Designing a minibinder against a class II aldolase/adducin domain protein

A site made mostly of loops asks a binder to do several kinds of chemistry at once: pair with exposed backbone, cover scattered hydrophobic side chains, and accommodate charges of both signs. Here an 87-residue minibinder faces such a site on a class II aldolase/adducin N-terminal domain-containing protein from Pseudomonadota. All structures and binding outcomes are computed predictions, untested by experiment.

Target sequence: MTTNIDICRTELVLANRILARAGVLDAFGHVSVRHPDRPDNFLLSKSKAPELVSDADILEYDSEAVPLDGVGVPQYSERFIHSEMYRARPDVMAICHHHSPSVLPFCVAGVSIVPVYQHGALIGRHVPMWDSRDEFGDTNLLVTNGKQGASLARALGSASMVLMRHHGATVVGTGLRELVFRSVSACKNAEFQYRAMAIGTVTGLTDGEIELAAKVPPAAIDRAWDLWVGEA

Starting binder sequence: MSEESHREVYAEVADFAEERGLSPEAFRALRDAGRGRPVDPEELRRALHKGRRFASAEAKADSYDEEPDARAEDLFRRLQQVLRELA

Here is the predicted structure of the unmutated complex.
């Protein structure tokens, strides 16, 4: 009998593979999903390159990023990005943290990402920038404890994506398929914006266009998912 | 290990967890026991096991900071000893 947790673990493995093959994740980013039956807990793999993650690598964490098992198993030091966002946002069911080459230049240059095409509407009108210096001074840029994770979650606020100064980005979603779709779309949006800046003056979608275009039907998300699963 | 040595481990684990941003409530039993106060033995056992899993996770984290890893490994080892002695 296939359970909700079995489906969730399978899709988490697929999400890791899809995001890695799409160039959103590399050796260092990670993706997680809220436990479908224990909403205070989340699933995240042990420390491993996303493309190599299998079902056996998936761990369960409590709301404070303490694993329920896995003594002696390598851990992502940045797992607190996930735990603190899940705690701050009960509506968030999946999270991706990445260093995508399309998004990272915006984190470096301090240039806002705005929705510039239809699926870019999924990032929303405002994509905040988190600067760890505001609360912690000079750091190694990593989010390695609950205090840093809570600061990042506050910077995210109600948004769907937050940029992290000189580091990367974190994207949140209402489920793994939507998260993967938003993450890929956000990276395409960043690339389109960057390329458009070389051609001329970039203008973003209007507030009304963002509101309407962000309502992507589940069938469209599933169509993209089915394609990406086939390529994984 | 003596009762005093156990109390030191309890306090150090609670301090480590709080420094890393974990809720003080999760480790209240450890902090109370470290001060010599009576605690529910089941609450203490749960907090010790959670502390052990946390220390293991921090010791095995892919962090650039070697000092936190060394502290976590030391606490993990001492927590294992405490749990063996309380069994």
């Amino acid at each position: 009998m296939t359970t909700n947790i079995d489906i969730c673990r399978t899709e988490l493995v697929l999400a890791n593979r899809i995001l890695a093959r799409a160039g959103v994740l590399d050796a260092f980013g990670h993706v997680s999903v809220r436990h479908p039956d224990r909403p205070d807990n989340f699933l995240l793999s042990k420390s491993k390159a996303p493309e190599l993650v299998s079902d056996a690598d998936i761990l369960e964490y409590d709301s404070e990023a303490v694993p329920l098992d896995g003594v002696g198993v390598p851990q992502y030091s940045e797992r607190f990005i996930h735990s603190e966002m899940y705690r701050a946002r009960p509506d968030v069911m999946a999270i991706c943290h990445h260093h995508s080459p399309s998004v990272l230049p915006f984190c470096v240059a301090g240039v806002s990402i705005v929705p510039v095409y239809q699926h870019g509407a999924l990032i929303g009108r405002h994509v905040p920038m988190w600067d760890s210096r505001d609360e912690f001074g000079d750091t190694n840029l990593l989010v390695t404890n609950g205090k840093q994770g809570a600061s990042l979650a506050r910077a995210l606020g109600s948004a769907s994506m937050v940029l992290m100064r000189h580091h990367g980005a974190t994207v949140v979603g209402t489920g793994l398929r939507e998260l993967v779709f938003r993450s890929v779309s956000a990276c395409k949006n960043a690339e389109f914006q960057y390329r458009a800046m070389a051609i001329g003056t970039v203008t973003g979608l209007t507030d009304g266009e963002i509101e309407l275009a962000a309502k992507v039907p589940p069938a469209a998300i599933d169509r993209a998912w089915d394609l990406w699963v086939g390529e994984a | 290990m003596s009762e005093e040595s156990h109390r030191e481990v309890y306090a150090e684990v609670a301090d480590f967890a709080e420094e890393r941003g974990l809720s003080p409530e999760a480790f209240r039993a450890l902090r109370d026991a470290g001060r010599g106060r009576p605690v529910d033995p089941e609450e203490l056992r749960r907090a010790l096991h959670k502390g052990r899993r946390f220390a293991s996770a921090e010791a095995k984290a892919d962090s650039y900071d070697e000092e936190p890893d060394a502290r976590a490994e030391d606490l993990f080892r001492r927590l294992q000893q405490v749990l063996r002695e309380l069994a």

The binder's third helix lies along a target loop running from E64 to S77. On that helix, K50 forms salt bridges with target D62 and E64, F54 covers target V66 and F80, and E58 pairs with target R79. Just beyond it, the binder's own D62 hydrogen bonds to target S47, Q75 and S77. Each step edits the parent sequence, meaning the best binder so far.

Step 1 makes A26E and K50Q, and predicted binding is far weaker. In the parent sequence, binder A26 grazes target E64, beside the K50 salt bridges; the variant cannot be placed reliably on the target. Adding an acid and removing a positive charge near an acidic patch could both be unfavorable.

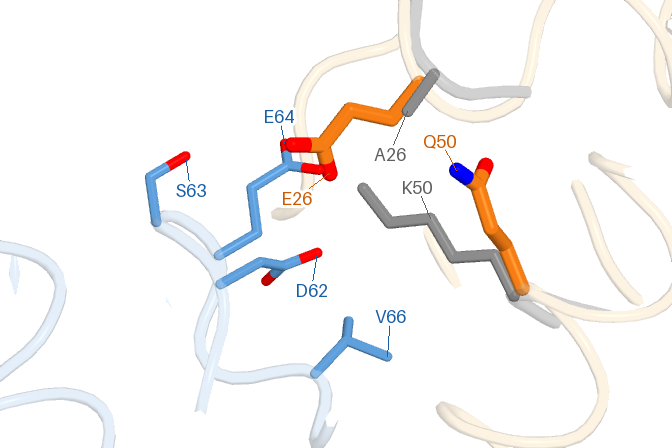
K50Q and A26E overlaid on the parent pose near target D62, E64 and V66, with old side chains gray, new ones orange and target residues blue. The close-ups each come from a single predicted structure, whose polar contacts are dashed; the text counts only contacts that most of the models share.

Step 2, E19P with K60A, also gives much weaker predicted binding, with no dependable docked structure. Binder E19 only brushes target K147, whereas K60 rests against target G72 and V73 and pairs backbone to backbone with Q75. Proline may disrupt the first helix, and alanine may give up useful packing.

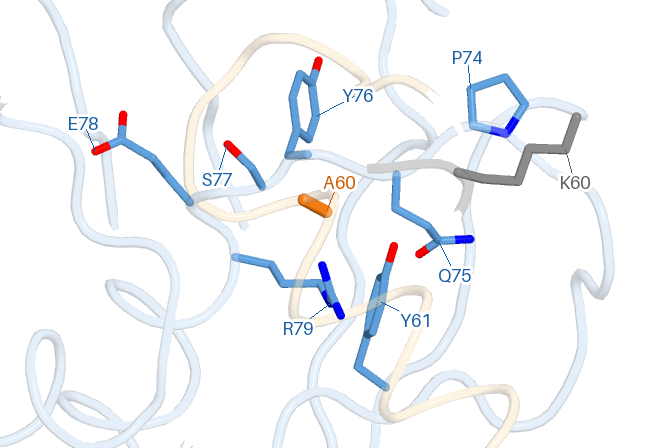
K60A overlaid on the parent pose near target P74, Q75 and Y76.

With E18Y and E58D in step 3, predicted binding is weaker. Binder position 18 still skims target K147, the shorter acid at 58 keeps the salt bridge to target R79, and binder D65 gains a hydrogen bond to target N140. These contacts do not explain the decline.

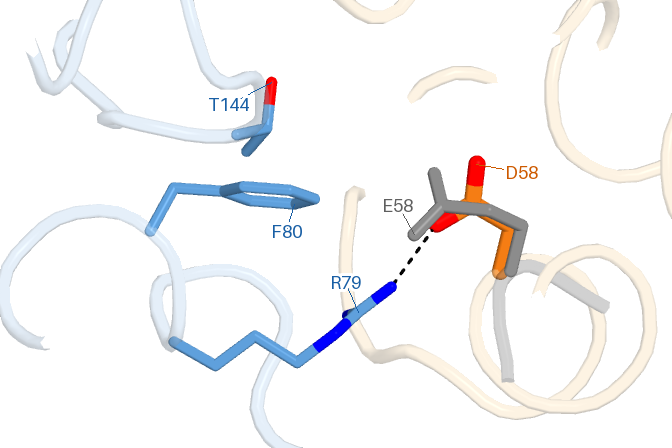
E58D beside target R79, F80 and T144.

Step 4 combines A57F and D65E, leaving predicted binding far weaker. Binder A57 nestles against target P67 and Q75; phenylalanine also reaches target L59, G70, V71 and V73, while binder E65 newly meets target L142. However, binder R20 loses its hydrogen bond to target T144, K50 its bridge to target E64, and S56 its contact with target V71. The ring may be wedging the surfaces apart even as it adds contacts.

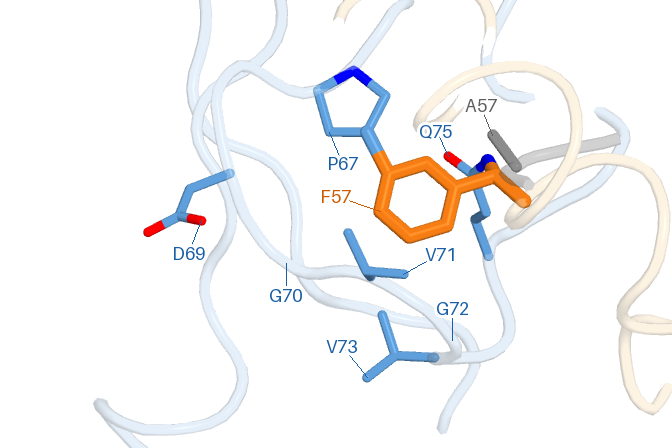
A57F among target P67, G70, V71, V73 and Q75.

K50I and F54N, in step 5, make predicted binding much weaker, and no trustworthy bound arrangement emerges. Isoleucine cannot form lysine's salt bridges, and asparagine offers target V66 and F80 a small polar group in place of an aromatic ring. Either loss could be responsible.

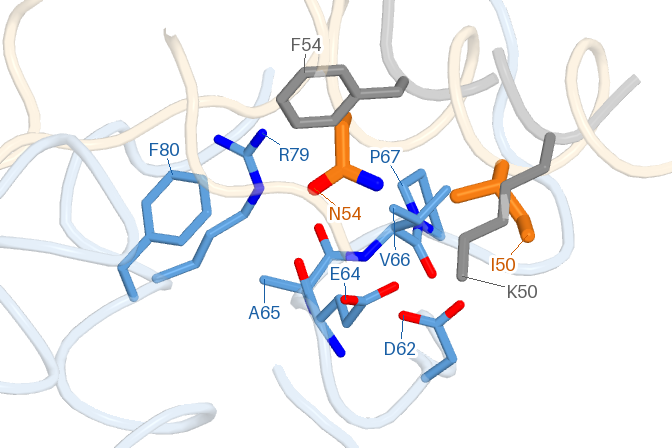
K50I and F54N overlaid on the parent pose near target D62, E64, V66 and F80.

Step 6 brings K50R and E58S, and predicted binding is about the same. Arginine keeps the bridge to target D62, though not the contacts with E64 and V66, while serine hardly reaches target R79. Binder L22 gains contact with target F80, and binder S23 and A26 with target E64. The R79 bridge thus seems dispensable in this setting. The starting design remains the parent sequence.

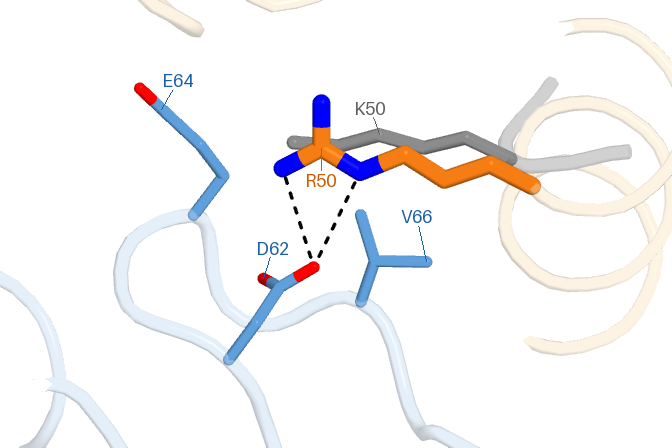
K50R beside target D62, E64 and V66.

In step 7, R37E and R52E give stronger predicted binding. Binder position 37 has no lasting target contact either way, but E52 settles against target V71, which arginine only grazed. Target E64 gains a hydrogen bond from binder S23 and packing from A26 while losing its bridge to K50, and binder R53 gains packing with target P67. The charge reversals may subtly reseat the binder, though their effects cannot be separated. Both enter the parent sequence.

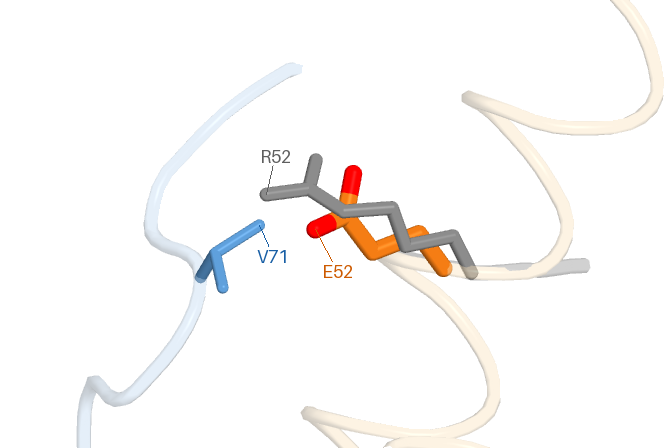
R52E beside target V71.

Step 8 introduces L22Y and S63A, and predicted binding becomes far weaker. Binder L22 lies against target E64 and F80; tyrosine adds contact with V66 and a hydrogen bond to the E64 backbone. Binder position 63 stays marginal to target S77. Meanwhile, target E64 loses the binder's S23 backbone hydrogen bond and A26 contact, and binder K50 switches from target D62 to E64. The larger ring plausibly displaces its own loop.

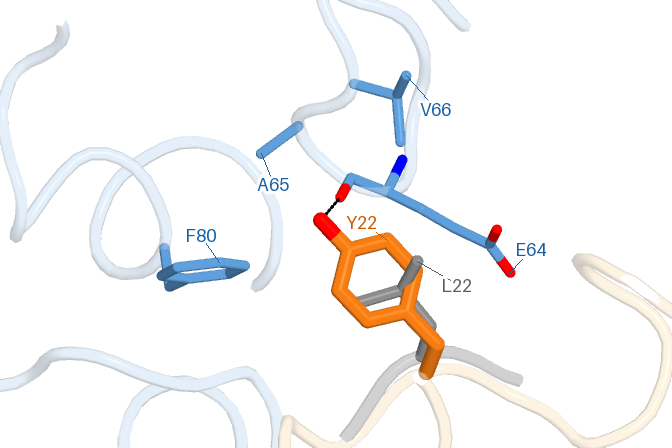
L22Y among target E64, A65, V66 and F80.

After A29V and D69R in step 9, predicted binding is stronger, and both edits are carried forward. These binder positions, in the second and fourth helices, make no persistent target contact before or after, and binder E52 loses its packing with target V71. The contacts do not account for the gain; an effect on the fold or overall charge is possible.

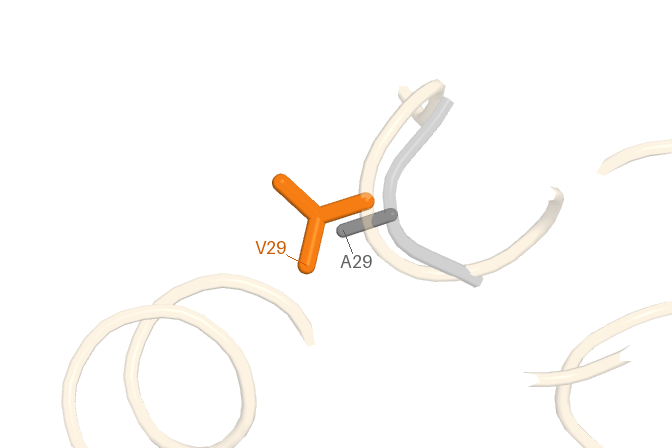
A29V, with no target residue near enough to draw.

Step 10 pairs L22G with S56K, for much weaker predicted binding. Glycine gives up leucine's packing with target E64 and F80. Lysine still meets target V71 but lacks serine's hydrogen bond to the G72 backbone. Binder S23 loses its hydrogen bonds to target E64 and binder F76 leaves target V71, although K50 regains its E64 bridge. Together with step 8, this suggests that position 22 suits a medium-sized hydrophobic residue.

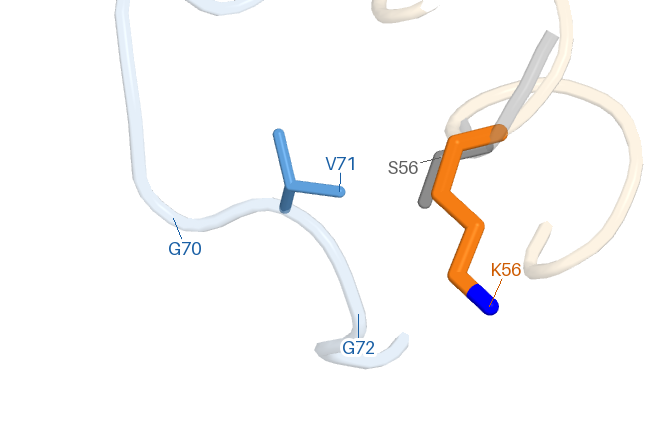
S56K beside target G70, V71 and G72.

Step 11 makes K50E and F54H, and predicted binding is far weaker, with no reliable placement. In the parent sequence, both residues touch target V66, and K50 bridges to target D62. Glutamate probably repels that acidic patch, while histidine supplies less hydrophobic surface than phenylalanine.

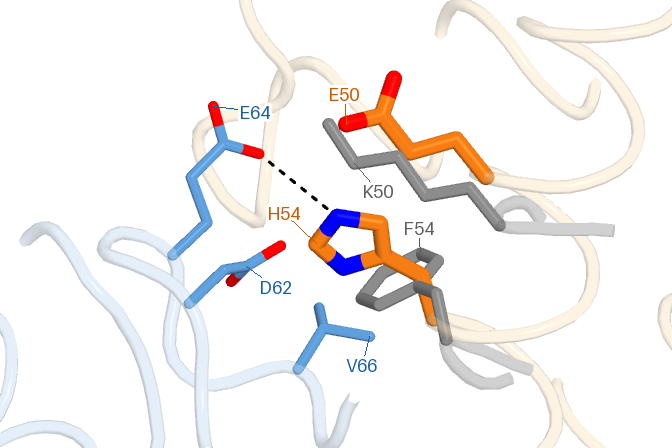
K50E and F54H near target D62, E64 and V66.

A57G and A61G, in step 12, leave predicted binding much weaker. Binder A57 fits against target P67 and Q75, and A61 against target S77, but the glycines make only glancing contacts. Binder K60 also loses target V73, though E52 regains target V71. Removing the methyl groups likely costs close packing and loosens the backbone.

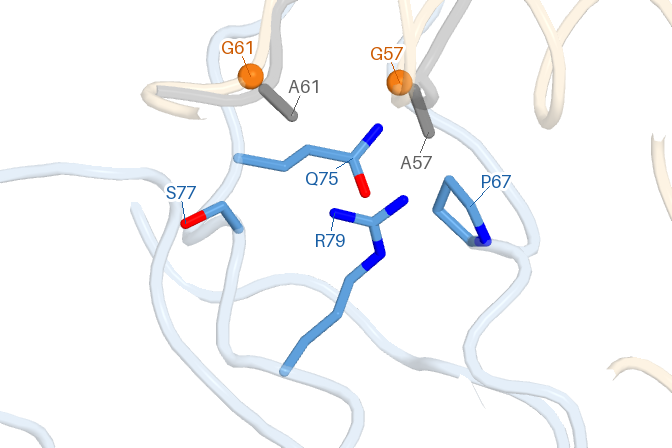
A57G and A61G near target P67, Q75, S77 and R79.

With E19P and R53M in step 13, predicted binding is far weaker and the binder's position becomes uncertain. Binder R53 hydrogen bonds to the target P67 backbone and leans on L68; methionine's side chain cannot donate such a bond. Yet E19P, near target K147, also appears in step 2, so helix disruption alone might suffice.

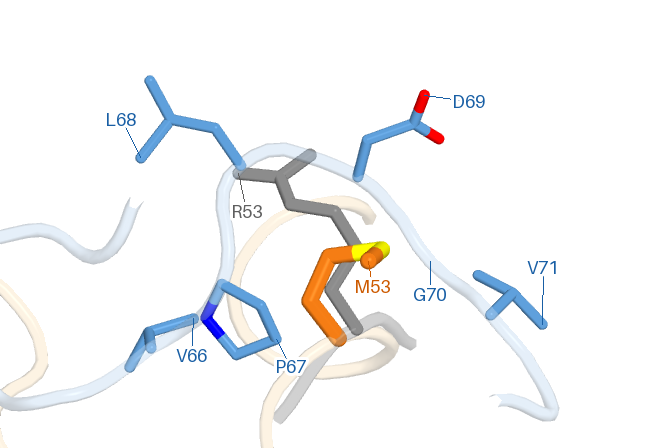
R53M overlaid on the parent pose near target V66, P67 and L68.

Step 14, A57L with D65R, yields much weaker predicted binding and no credible complex. Binder D65 only skirts target N140 and T144, whereas A57 sits close against target P67 and Q75. Crowding by leucine would fit step 4, although both steps also alter position 65.

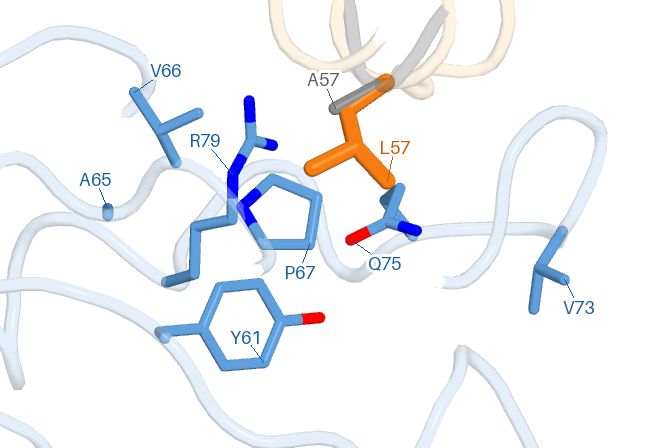
A57L overlaid on the parent pose near target P67, V73 and Q75.

Step 15 introduces A26S and K60Y, and predicted binding is essentially unchanged. Serine trades alanine's packing against target E64 for a hydrogen bond. Tyrosine loses target V73 but retains the G72 contact and Q75 backbone pairing. Binder E52 regains target V71, while L22 loses target F80, S23 a hydrogen bond to target E64, and K50 its bridge to target D62. Neither edit is kept.

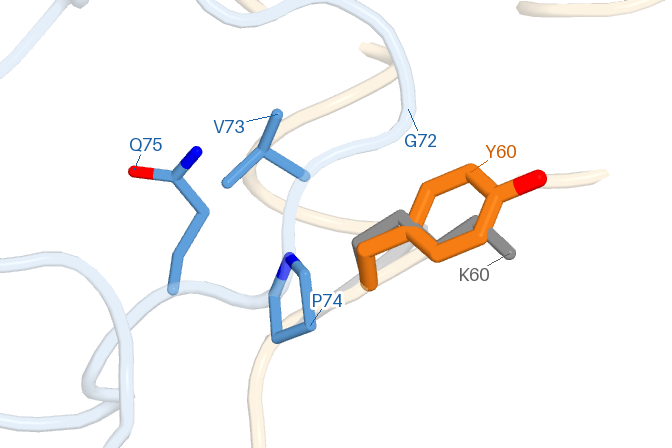
K60Y beside target G72, V73, P74 and Q75.

Under L44F and K60F in step 16, predicted binding stays roughly level, so the parent sequence stands. Binder position 44 makes no sustained target contact either way. Like tyrosine, F60 keeps target G72 and Q75 but loses V73, and again binder E52 gains target V71 while K50 loses its bridge. That particular salt bridge appears not to be essential.

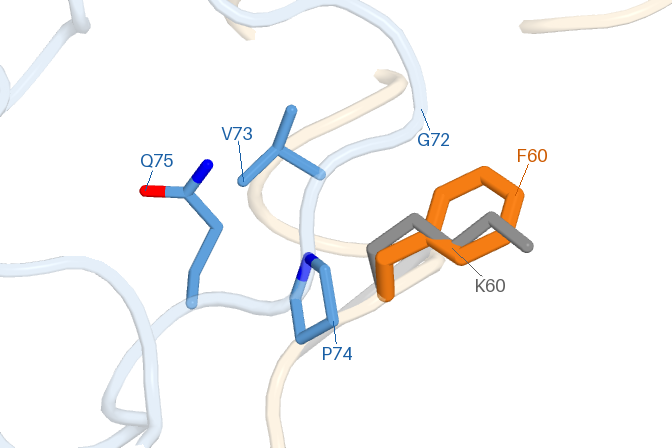
K60F beside target G72, V73, P74 and Q75.

Step 17 combines R53W and A61H, and predicted binding is far weaker, without a well-defined bound structure. Tryptophan replaces the arginine that bonds to the target P67 backbone, and histidine replaces a methyl group against target S77. Either ring may be too bulky for its place.

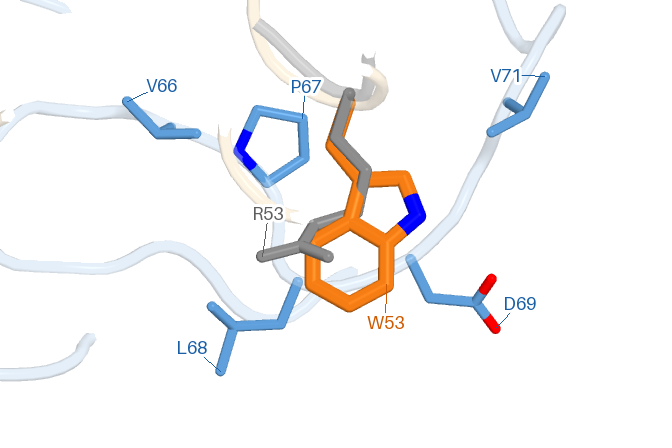
R53W overlaid on the parent pose near target P67, L68 and V71.

The best design comes from step 9 and carries A29V, R37E, R52E and D69R. Its predicted binding is far stronger than the starting design's, and its interface is modelled with confidence, although none of the edited residues holds a steady target contact in it.

Final binder sequence: MSEESHREVYAEVADFAEERGLSPEAFRVLRDAGRGEPVDPEELRRALHKGERFASAEAKADSYDEEPRARAEDLFRRLQQVLRELA

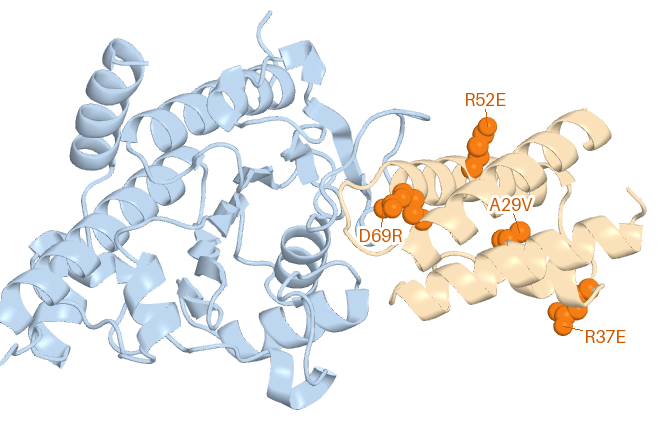
The whole final complex, with the target pale blue, the binder pale orange and side chains that differ from the start as orange spheres.

The predictions favor preserving the central interface and seeking gains around it. Because the edits come in pairs, preferences at single positions remain inferences. The favored binder engages target backbone through R20, R53, S56, K60 and its own D62, holds target E64 with S23, and covers target L142 and V71 with Y64 and F76. Of these, R20, S23, D62, Y64 and F76 are never varied.

On the binder, the predictions favor lysine or arginine at 50, facing target D62 and E64, hydrophobic leucine at 22 and phenylalanine at 54, and alanine at both 57 and 61. Position 60 tolerates lysine or an aromatic ring, and 58 need not always be acidic. They argue against neutral or acidic residues at 50, polar residues at 54, glycine or added bulk at 22, 57 and 61, alanine at 60, losing the hydrogen bonds from 53 and 56, and proline at 19 in the first helix.